# Mutating a helical minibinder against a bacterial OmpR/PhoB-type domain

Target, a bacterial OmpR/PhoB-type domain-containing protein: MLEISLHRPDRIIFEGKEVKVTTIGFSLLYLLAQHRGQVVSYKDILKKLWKDEDVAIYTQINYHICRIRKDISKAINNKSRYVKKIRIIFKTVPGRGLMLDIKEKELETNF

Starting binder, 74 residues: SKKEEKKLVKKMQKVFQDYEKEADEFVDKVEEEGKNTLSEKEKKKLMDKFLDRADNKFEKQYKDFERKMKKLKQ

Structure prediction before any mutation:
Amino acid sequence: MLEISLHRPDRIIFEGKEVKVTTIGFSLLYLLAQHRGQVVSYKDILKKLWKDEDVAIYTQINYHICRIRKDISKAINNKSRYVKKIRIIFKTVPGRGLMLDIKEKELETNF
Amino acid sequence: SKKEEKKLVKKMQKVFQDYEKEADEFVDKVEEEGKNTLSEKEKKKLMDKFLDRADNKFEKQYKDFERKMKKLKQ
């Protein structure tokens, strides 16, 4: 269960645990949640979250998703049970973009 | 120069792809072997050790990339 609420834009909730995120991290997750199960291209992420189309920013996007996964893993006591699930849900699609690959009933949004 | 910037970006993209592949392969290997031979506690120890090392290495490589890009854009 992943919960994303605009009323608390400095954190998400994963499996009942609060995970603090940066402003960009939250905005990235909010964008991916709006397109749950669909790849959001690096180009579209740049346009929505950065006003600069510098290709160096693609590496920043990848850094942010890695940071989000790491922060979630730290909040969970049972890493071995969830680590693969986290990597599947917060998915990178090589050469294309990012996807929040989670079932609708496992995602709660309050926008 | 733009040529040097593109070279650094391409290198960092490769670093990211290698990091992703190594992490995925390790996780799959531990889960496959764990079916038969590892307790949940042993899996946790292996996952914690490997992922912490891999994540820290990637973060250092990314910070180094950022520093080099700033120097090129001066």
């Amino acid at each position: 269960m992943l919960e994303i609420s605009l009323h608390r834009p400095d954190r998400i909730i994963f499996e009942g645990k609060e995970v603090k995120v940066t402003t960009i991290g939250f905005s990235l997750l909010y964008l991916l949640a709006q397109h749950r199960g669909q790849v959001v291209s690096y180009k579209d992420i740049l346009k929505k979250l950065w006003k600069d189309e510098d290709v160096a920013i693609y590496t920043q996007i990848n850094y942010h998703i890695c940071r989000i996964r790491k922060d979630i893993s730290k909040a969970i006591n049972n890493k071995s049970r969830y680590v693969k699930k986290i990597r599947i849900i917060f998915k990178t699609v090589p050469g294309r973009g990012l996807m929040l690959d989670i079932k609708e009933k496992e995602l709660e949004t309050n926008f | 120069s733009k040529k040097e910037e593109k070279k650094l970006v391409k290198k960092m993209q490769k670093v990211f792809q290698d990091y992703e592949k190594e992490a995925d392969e390790f996780v799959d290997k531990v889960e496959e072997e764990g079916k038969n031979t590892l307790s949940e506690k042993e899996k946790k120890k292996l996952m914690d050790k490997f992922l912490d090392r891999a994540d820290n290495k990637f973060e250092k490589q990314y910070k180094d990339f950022e520093r080099k890009m700033k120097k090129l854009k001066q």

The site is largely helical. The target offers a patch of uncharged residues, including Thr59, Tyr63 and Cys66, and a basic stretch that includes Arg69, Lys70, Lys84 and Arg87. The binder meets them with two helices, bringing aromatic side chains to the patch and acidic ones to the basic residues.

All structures and binding effects here are computed, and none has been measured. Each trial mutates the incumbent, the best design so far, and is compared with it. Mutations always refer to the binder.

## Trial 1: Gln13Met

Gln13, in the first helix, only grazes the target's Tyr58 and Thr59. With Gln13Met evaluated, the resulting binder is predicted to be tighter than the starting design. Methionine lies against both residues and reaches the target's Tyr42, suggesting that a flexible, nonpolar chain fits this surface better than an amide. Met13 is carried forward.

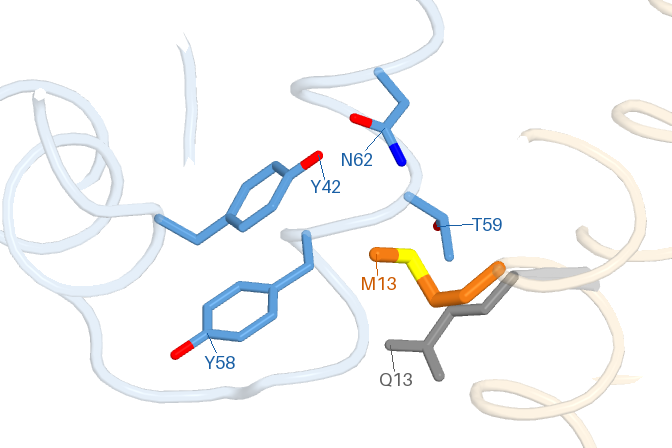
Gln13Met beside the target's Tyr42, Tyr58 and Thr59, with the old side chain gray, the new one orange and target residues blue. Each close-up shows one of several predicted models, with close polar atoms joined by dashes; only those that persist from model to model count as bonds in the text.

## Trial 2: Glu20Leu

Glu20, in the first helix, forms salt bridges with the target's Arg69 and Arg87 and a hydrogen bond with Thr92. With Glu20Leu in place, predicted binding is far weaker than the incumbent's. Leucine touches Thr92 but can replace none of the polar bonds, and leaving the arginines without this counter-charge probably explains the loss. Glu20 stays.

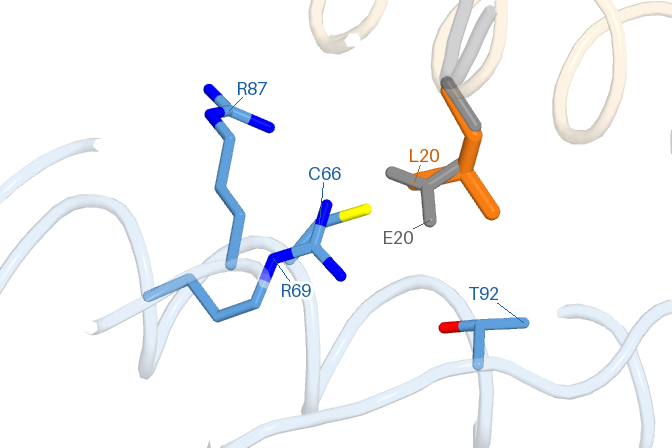
Glu20Leu with the target's Arg69, Arg87 and Thr92.

## Trial 3: Val9Met/Val27Gln

These first-helix valines lie far apart, Val9 against the target's Ala56 and Val27 against Lys84. If both mutations were made, binding would be expected to suffer severely. The model yields no reliable placement for this binder, so contacts cannot explain the result or apportion blame. Both valines remain.

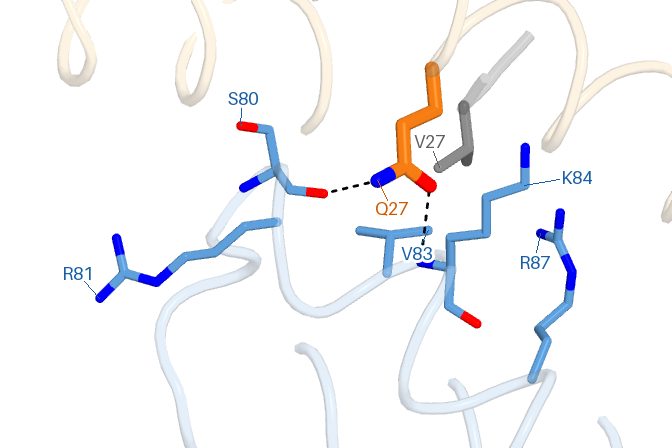
Val27Gln with the target's Val83, Lys84 and Arg87.

## Trial 4: Leu51Val/Asp52Ser

In the second helix, Leu51 brushes the target's Asn78 and Val83, while Asp52 has no consistent partner. The double mutant is predicted to be a much looser binder than the incumbent. Neither new residue holds a contact, and the binder's Asp48 loses touch with Asn78. Valine's shorter reach and modest helix preference may contribute, but such light contacts hardly explain so large a drop. The pair is discarded.

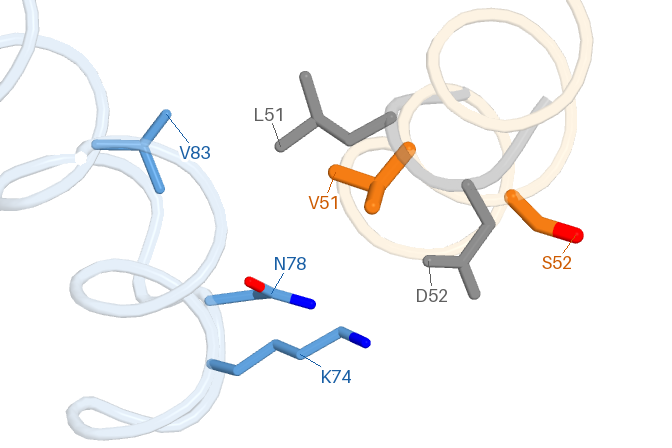
Leu51Val/Asp52Ser near the target's Lys74, Asn78 and Val83.

## Trial 5: Phe16Leu/Glu20Trp

Phe16, one helical turn from Glu20, rests on the target's Asn62, Cys66 and Thr92, and Glu20 pairs with Arg69 and Arg87. With Phe16Leu/Glu20Trp in place, modelled binding is far weaker, and no dependable arrangement of the complex emerges. Removing the charge at position 20 could suffice, given trial 2, so the cost of Leu16 is unknown. Neither mutation is kept.

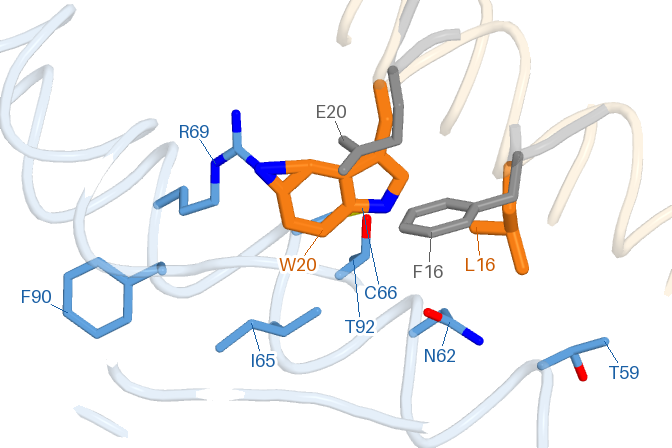
Phe16Leu/Glu20Trp with the target's Asn62, Cys66, Arg69 and Thr92.

## Trial 6: Asp55Trp/Phe58Tyr

On the second helix, Asp55 touches the target's Lys70 and Phe58 touches Cys66. If these mutations were made, binding would be expected to improve. Trp55 spreads across the target's Tyr63, Cys66, Arg67 and Lys70, and the new tyrosine meets Tyr63 as well as Cys66. An indole can cover both an aromatic neighbour and the hydrocarbon stems of basic residues, which may underlie the gain, although the two mutations are not separated. Both enter the incumbent, even though Met13 loses its contacts with the target's Tyr42 and Tyr58.

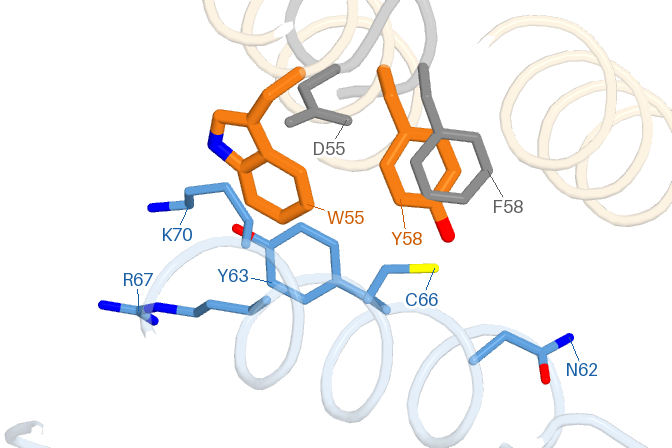
Asp55Trp/Phe58Tyr with the target's Tyr63, Cys66, Arg67 and Lys70.

## Trial 7: Val9Ile/Tyr19Arg

In the first helix, Val9 sits against the target's Ala56 and Tyr19 against Cys66. The resulting binder is predicted to be about as tight as the incumbent. Each replacement keeps the same partner, suggesting that isoleucine can stand in for valine and arginine's long stem for the ring. The incumbent is unchanged.

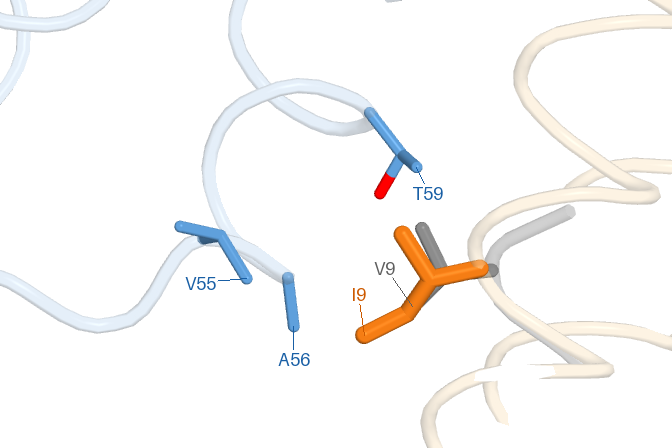
Val9Ile with the target's Val55, Ala56 and Thr59.

## Trial 8: Glu31Arg/Trp55Asp

Glu31, late in the first helix, hydrogen-bonds to the target's Ser80, while Trp55 covers Tyr63, Cys66, Arg67 and Lys70. With Glu31Arg/Trp55Asp in place, predicted binding is weaker. Arg31 gives up Ser80 and lies against the like-charged Lys84, and Asp55 reaches only Lys70. The smaller buried surface fits trial 6, but the charge reversal could also be responsible. Glu31 and Trp55 are retained.

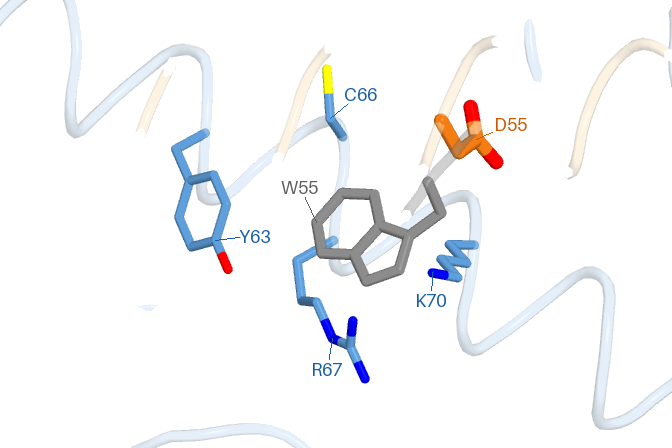
Trp55Asp with the target's Tyr63, Cys66, Arg67 and Lys70.

## Trial 9: Gln17Asn

Gln17, in the first helix, makes no lasting contact with the target. If it were shortened to asparagine, computed binding would be essentially untouched. Asn17 finds no partner either, as befits a position outside the interface. Gln17 stays.

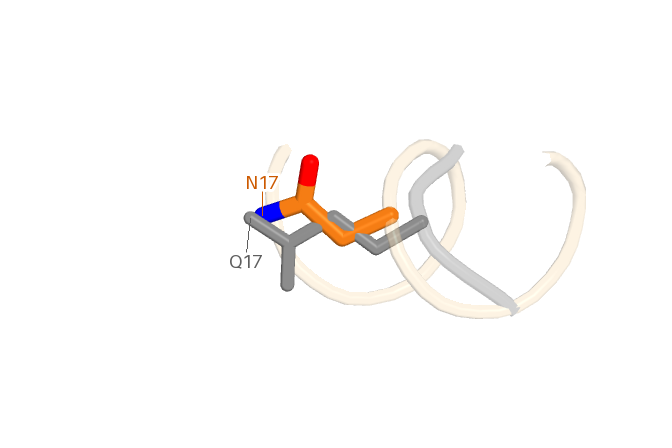
Gln17Asn, with no target residue close enough to be drawn.

## Trial 10: Glu20Gln/Tyr58Ile

Glu20 pairs with the target's Arg69 and Arg87, and the binder's Tyr58 leans on Tyr63 and Cys66. This variant is predicted to bind more loosely than the incumbent. The neutral Gln20 only skims the arginines, Ile58 has no persistent contact, and the binder's Phe16 parts from the target's Thr92. Lost charge and lost aromatic surface are both plausible causes. The variant is dropped.

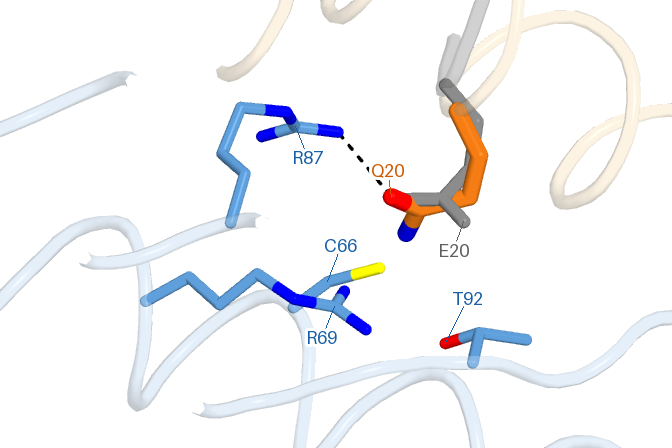
Glu20Gln with the target's Arg69, Arg87 and Thr92.

## Trial 11: Glu20Asp/Glu59Asp

Glu20 bridges the target's Arg69 and Arg87, while Glu59, in the second helix, touches and hydrogen-bonds to Tyr63. With both acids shortened, predicted binding is about the same as the incumbent's. Asp20 preserves the salt bridges and Asp59 the hydrogen bond, suggesting that charge matters more than length at position 20. The glutamates remain.

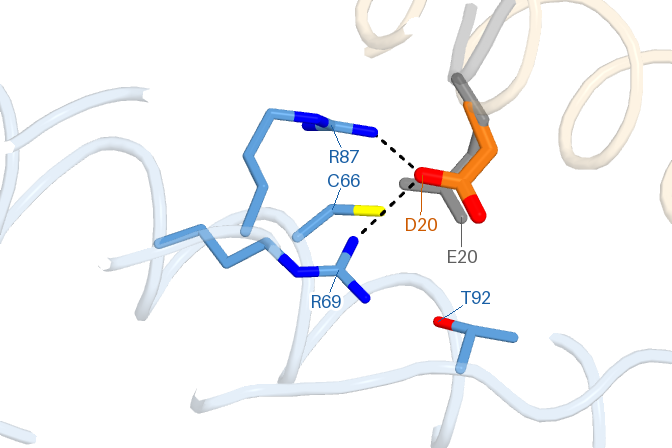
Glu20Asp with the target's Arg69, Arg87 and Thr92.

## Trial 12: Asp48Leu

Asp48, in the second helix, hydrogen-bonds to Asn78 in a target loop. If Asp48Leu were made, binding would be expected to deteriorate sharply. The binder shifts, placing Leu48 against the target's Gln60 and Tyr63 and breaking contacts with Ser80, Val83 and Lys74. Asp48 may help fix the binder's position, or an exposed leucine may favor a different, poorer fit. The aspartate is kept.

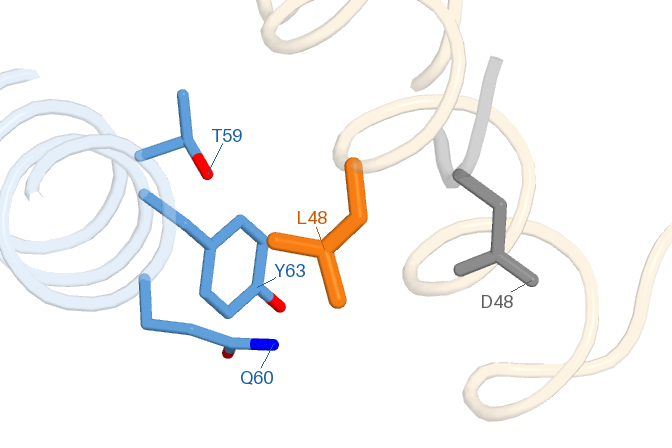
Asp48Leu near the target's Thr59, Gln60 and Tyr63, with the old binder laid onto the new pose.

## Trial 13: Lys44Arg/Glu66Asp

Toward opposite ends of the second helix, Lys44 touches the target's Asn77 and Glu66 grazes Gln60. The resulting binder is predicted to be roughly as tight as the incumbent. Arg44 moves to the target's Asn78 and Lys79, and Asp66 has no regular partner. These peripheral positions seem to tolerate charge-preserving swaps, but neither is adopted.

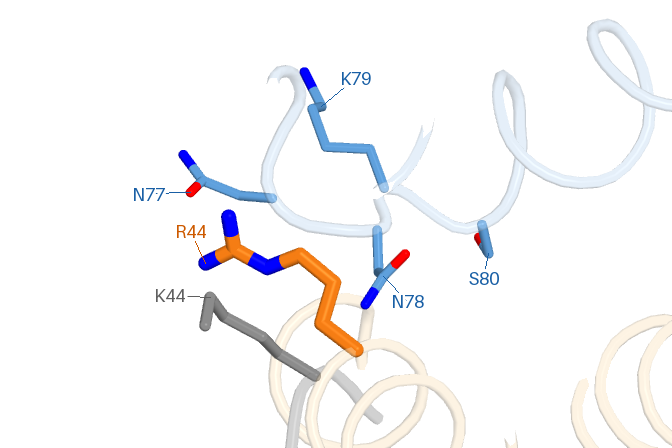
Lys44Arg with the target's Asn77, Asn78 and Lys79.

## Trial 14: Ala23His/Asp28Asn

In the first helix, Ala23 scarcely reaches the target's Arg87, and Asp28 forms a salt bridge with Lys84. With Ala23His/Asp28Asn in place, predicted binding is stronger. His23 lies against Arg87, and Asn28 holds Lys84 through a hydrogen bond. The binder's Glu20 loses a backbone hydrogen bond to Arg87 but settles against Thr92. The ring may fill space that alanine leaves open, though neither mutation is tested alone. Both are carried forward.

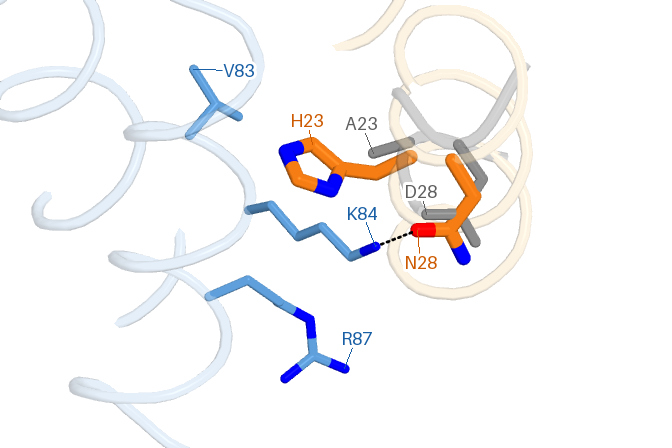
Ala23His/Asp28Asn with the target's Val83, Lys84 and Arg87.

## Trial 15: Glu31Asp/Leu51Phe

Glu31 hydrogen-bonds to the target's Ser80 and the backbone of Arg81, while Leu51 rests against Asn78 and Val83. If these mutations were made, predicted binding would be compromised. Asp31 turns to a salt bridge with Lys84, and the binder's Asn28 loses its bond to that lysine. Phe51 keeps leucine's partners, but the binder's Asp52 loses a salt bridge with Lys74. Aspartate may be too short to reach Ser80, or the ring too bulky. Both mutations are set aside.

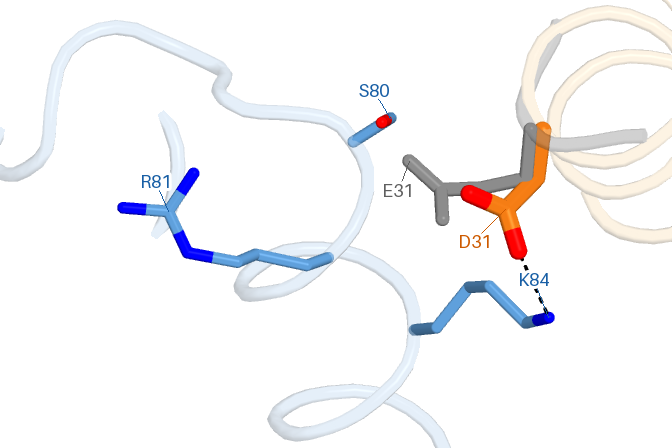
Glu31Asp with the target's Ser80, Arg81 and Lys84.

## Trial 16: Glu20Gln/Leu51Phe

Glu20 engages the target's Arg69, Arg87 and Thr92, and Leu51 meets Asn78 and Val83. The double mutant is predicted to be a looser binder than the incumbent. Gln20 hydrogen-bonds to Arg69 and Thr92 but cannot form salt bridges. Phe51 again keeps its partners, while the binder's Met47 loses Val83. The result fits a need for charge at position 20, without clearing phenylalanine. The incumbent stands.

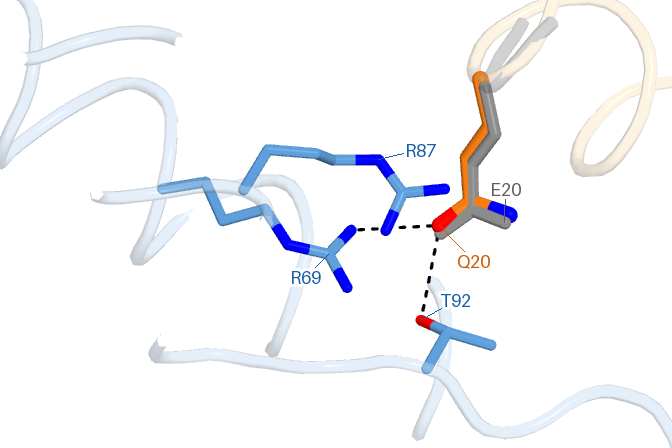
Glu20Gln with the target's Arg69, Arg87 and Thr92.

## Trial 17: Phe16Asp/Asp48Ser

Phe16 covers the target's Asn62, Cys66 and Thr92, and Asp48 hydrogen-bonds to Asn78. With Phe16Asp/Asp48Ser in place, modelled binding is far weaker. Ser48 keeps the hydrogen bond, but Asp16 only brushes the target's Thr59 and Asn62. The binder's Met13 also loses Thr59, and Glu20 loses Thr92. A small charged group replacing a buried ring is the likelier cause, although the lost charge at position 48 may matter too. Neither is kept.

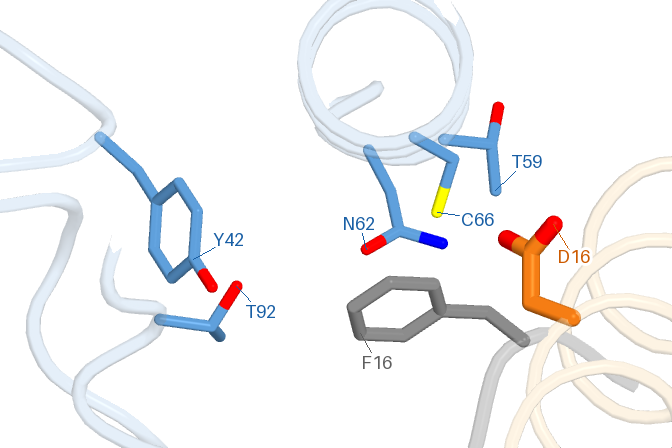
Phe16Asp with the target's Thr59, Asn62, Cys66 and Thr92.

## Trial 18: Leu51Pro/Tyr62Phe

In the second helix, Leu51 contacts the target's Asn78 and Val83, and Tyr62 contacts Thr59, Gln60 and Tyr63. If both were mutated, binding would be expected to weaken. Phe62 retains tyrosine's partners, whereas Pro51 has none. Proline also lacks the backbone NH that a helix uses, making it the more likely cause. The pair is not adopted.

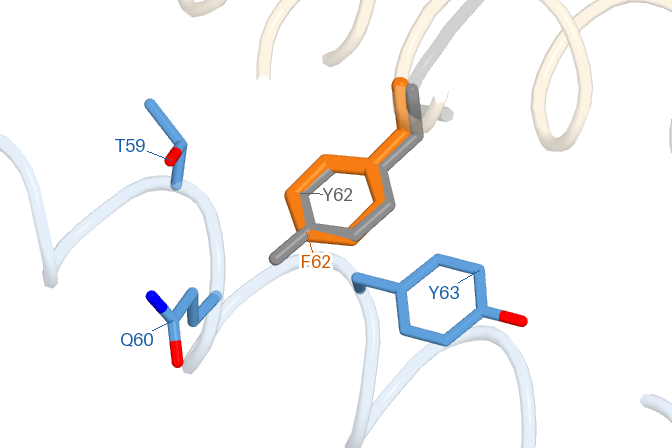
Tyr62Phe with the target's Thr59, Gln60 and Tyr63.

## Final design

The best design overall comes from trial 14 and carries Gln13Met/Ala23His/Asp28Asn/Asp55Trp/Phe58Tyr. It is predicted to bind far more strongly than the starting binder, and its interface is modelled with confidence.

Final sequence: SKKEEKKLVKKMMKVFQDYEKEHDEFVNKVEEEGKNTLSEKEKKKLMDKFLDRAWNKYEKQYKDFERKMKKLKQ

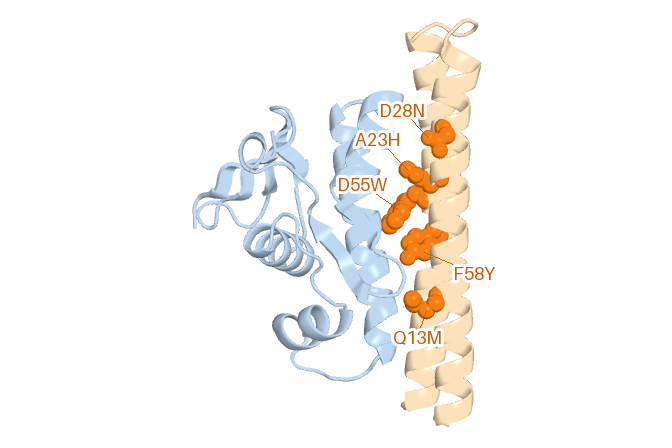
The final complex, with the target pale blue, the binder pale orange and side chains that differ from the start as orange spheres.

## What the target wants from a binder

The predictions favor broad, largely nonpolar coverage of the target helix running through Thr59, Tyr63, Cys66 and Lys70. The binder supplies it with Met13 and aromatic rings at positions 16, 55, 58 and 62. Only methionine's benefit is isolated, and the evidence for the rings comes from paired mutations.

At the basic stretch, the predictions favor an acid at binder position 20, either glutamate or aspartate, facing the target's Arg69 and Arg87. The binder's His23 and Asn28, taken together, suit Arg87 and Lys84. Around the target's Asn78, Ser80 and Val83, the preferred binder residues are Glu31, Asp48 and Leu51, although positions 31 and 51 are never changed alone.

The predictions argue most clearly against removing the charge at position 20 or placing leucine at position 48. More tentatively, they disfavor shrinking the rings at 16, 55 and 58, putting proline into the second helix, and combining Met9 with Gln27. Conservative swaps at binder positions 17, 44, 59 and 66 appear tolerated but bring no predicted gain.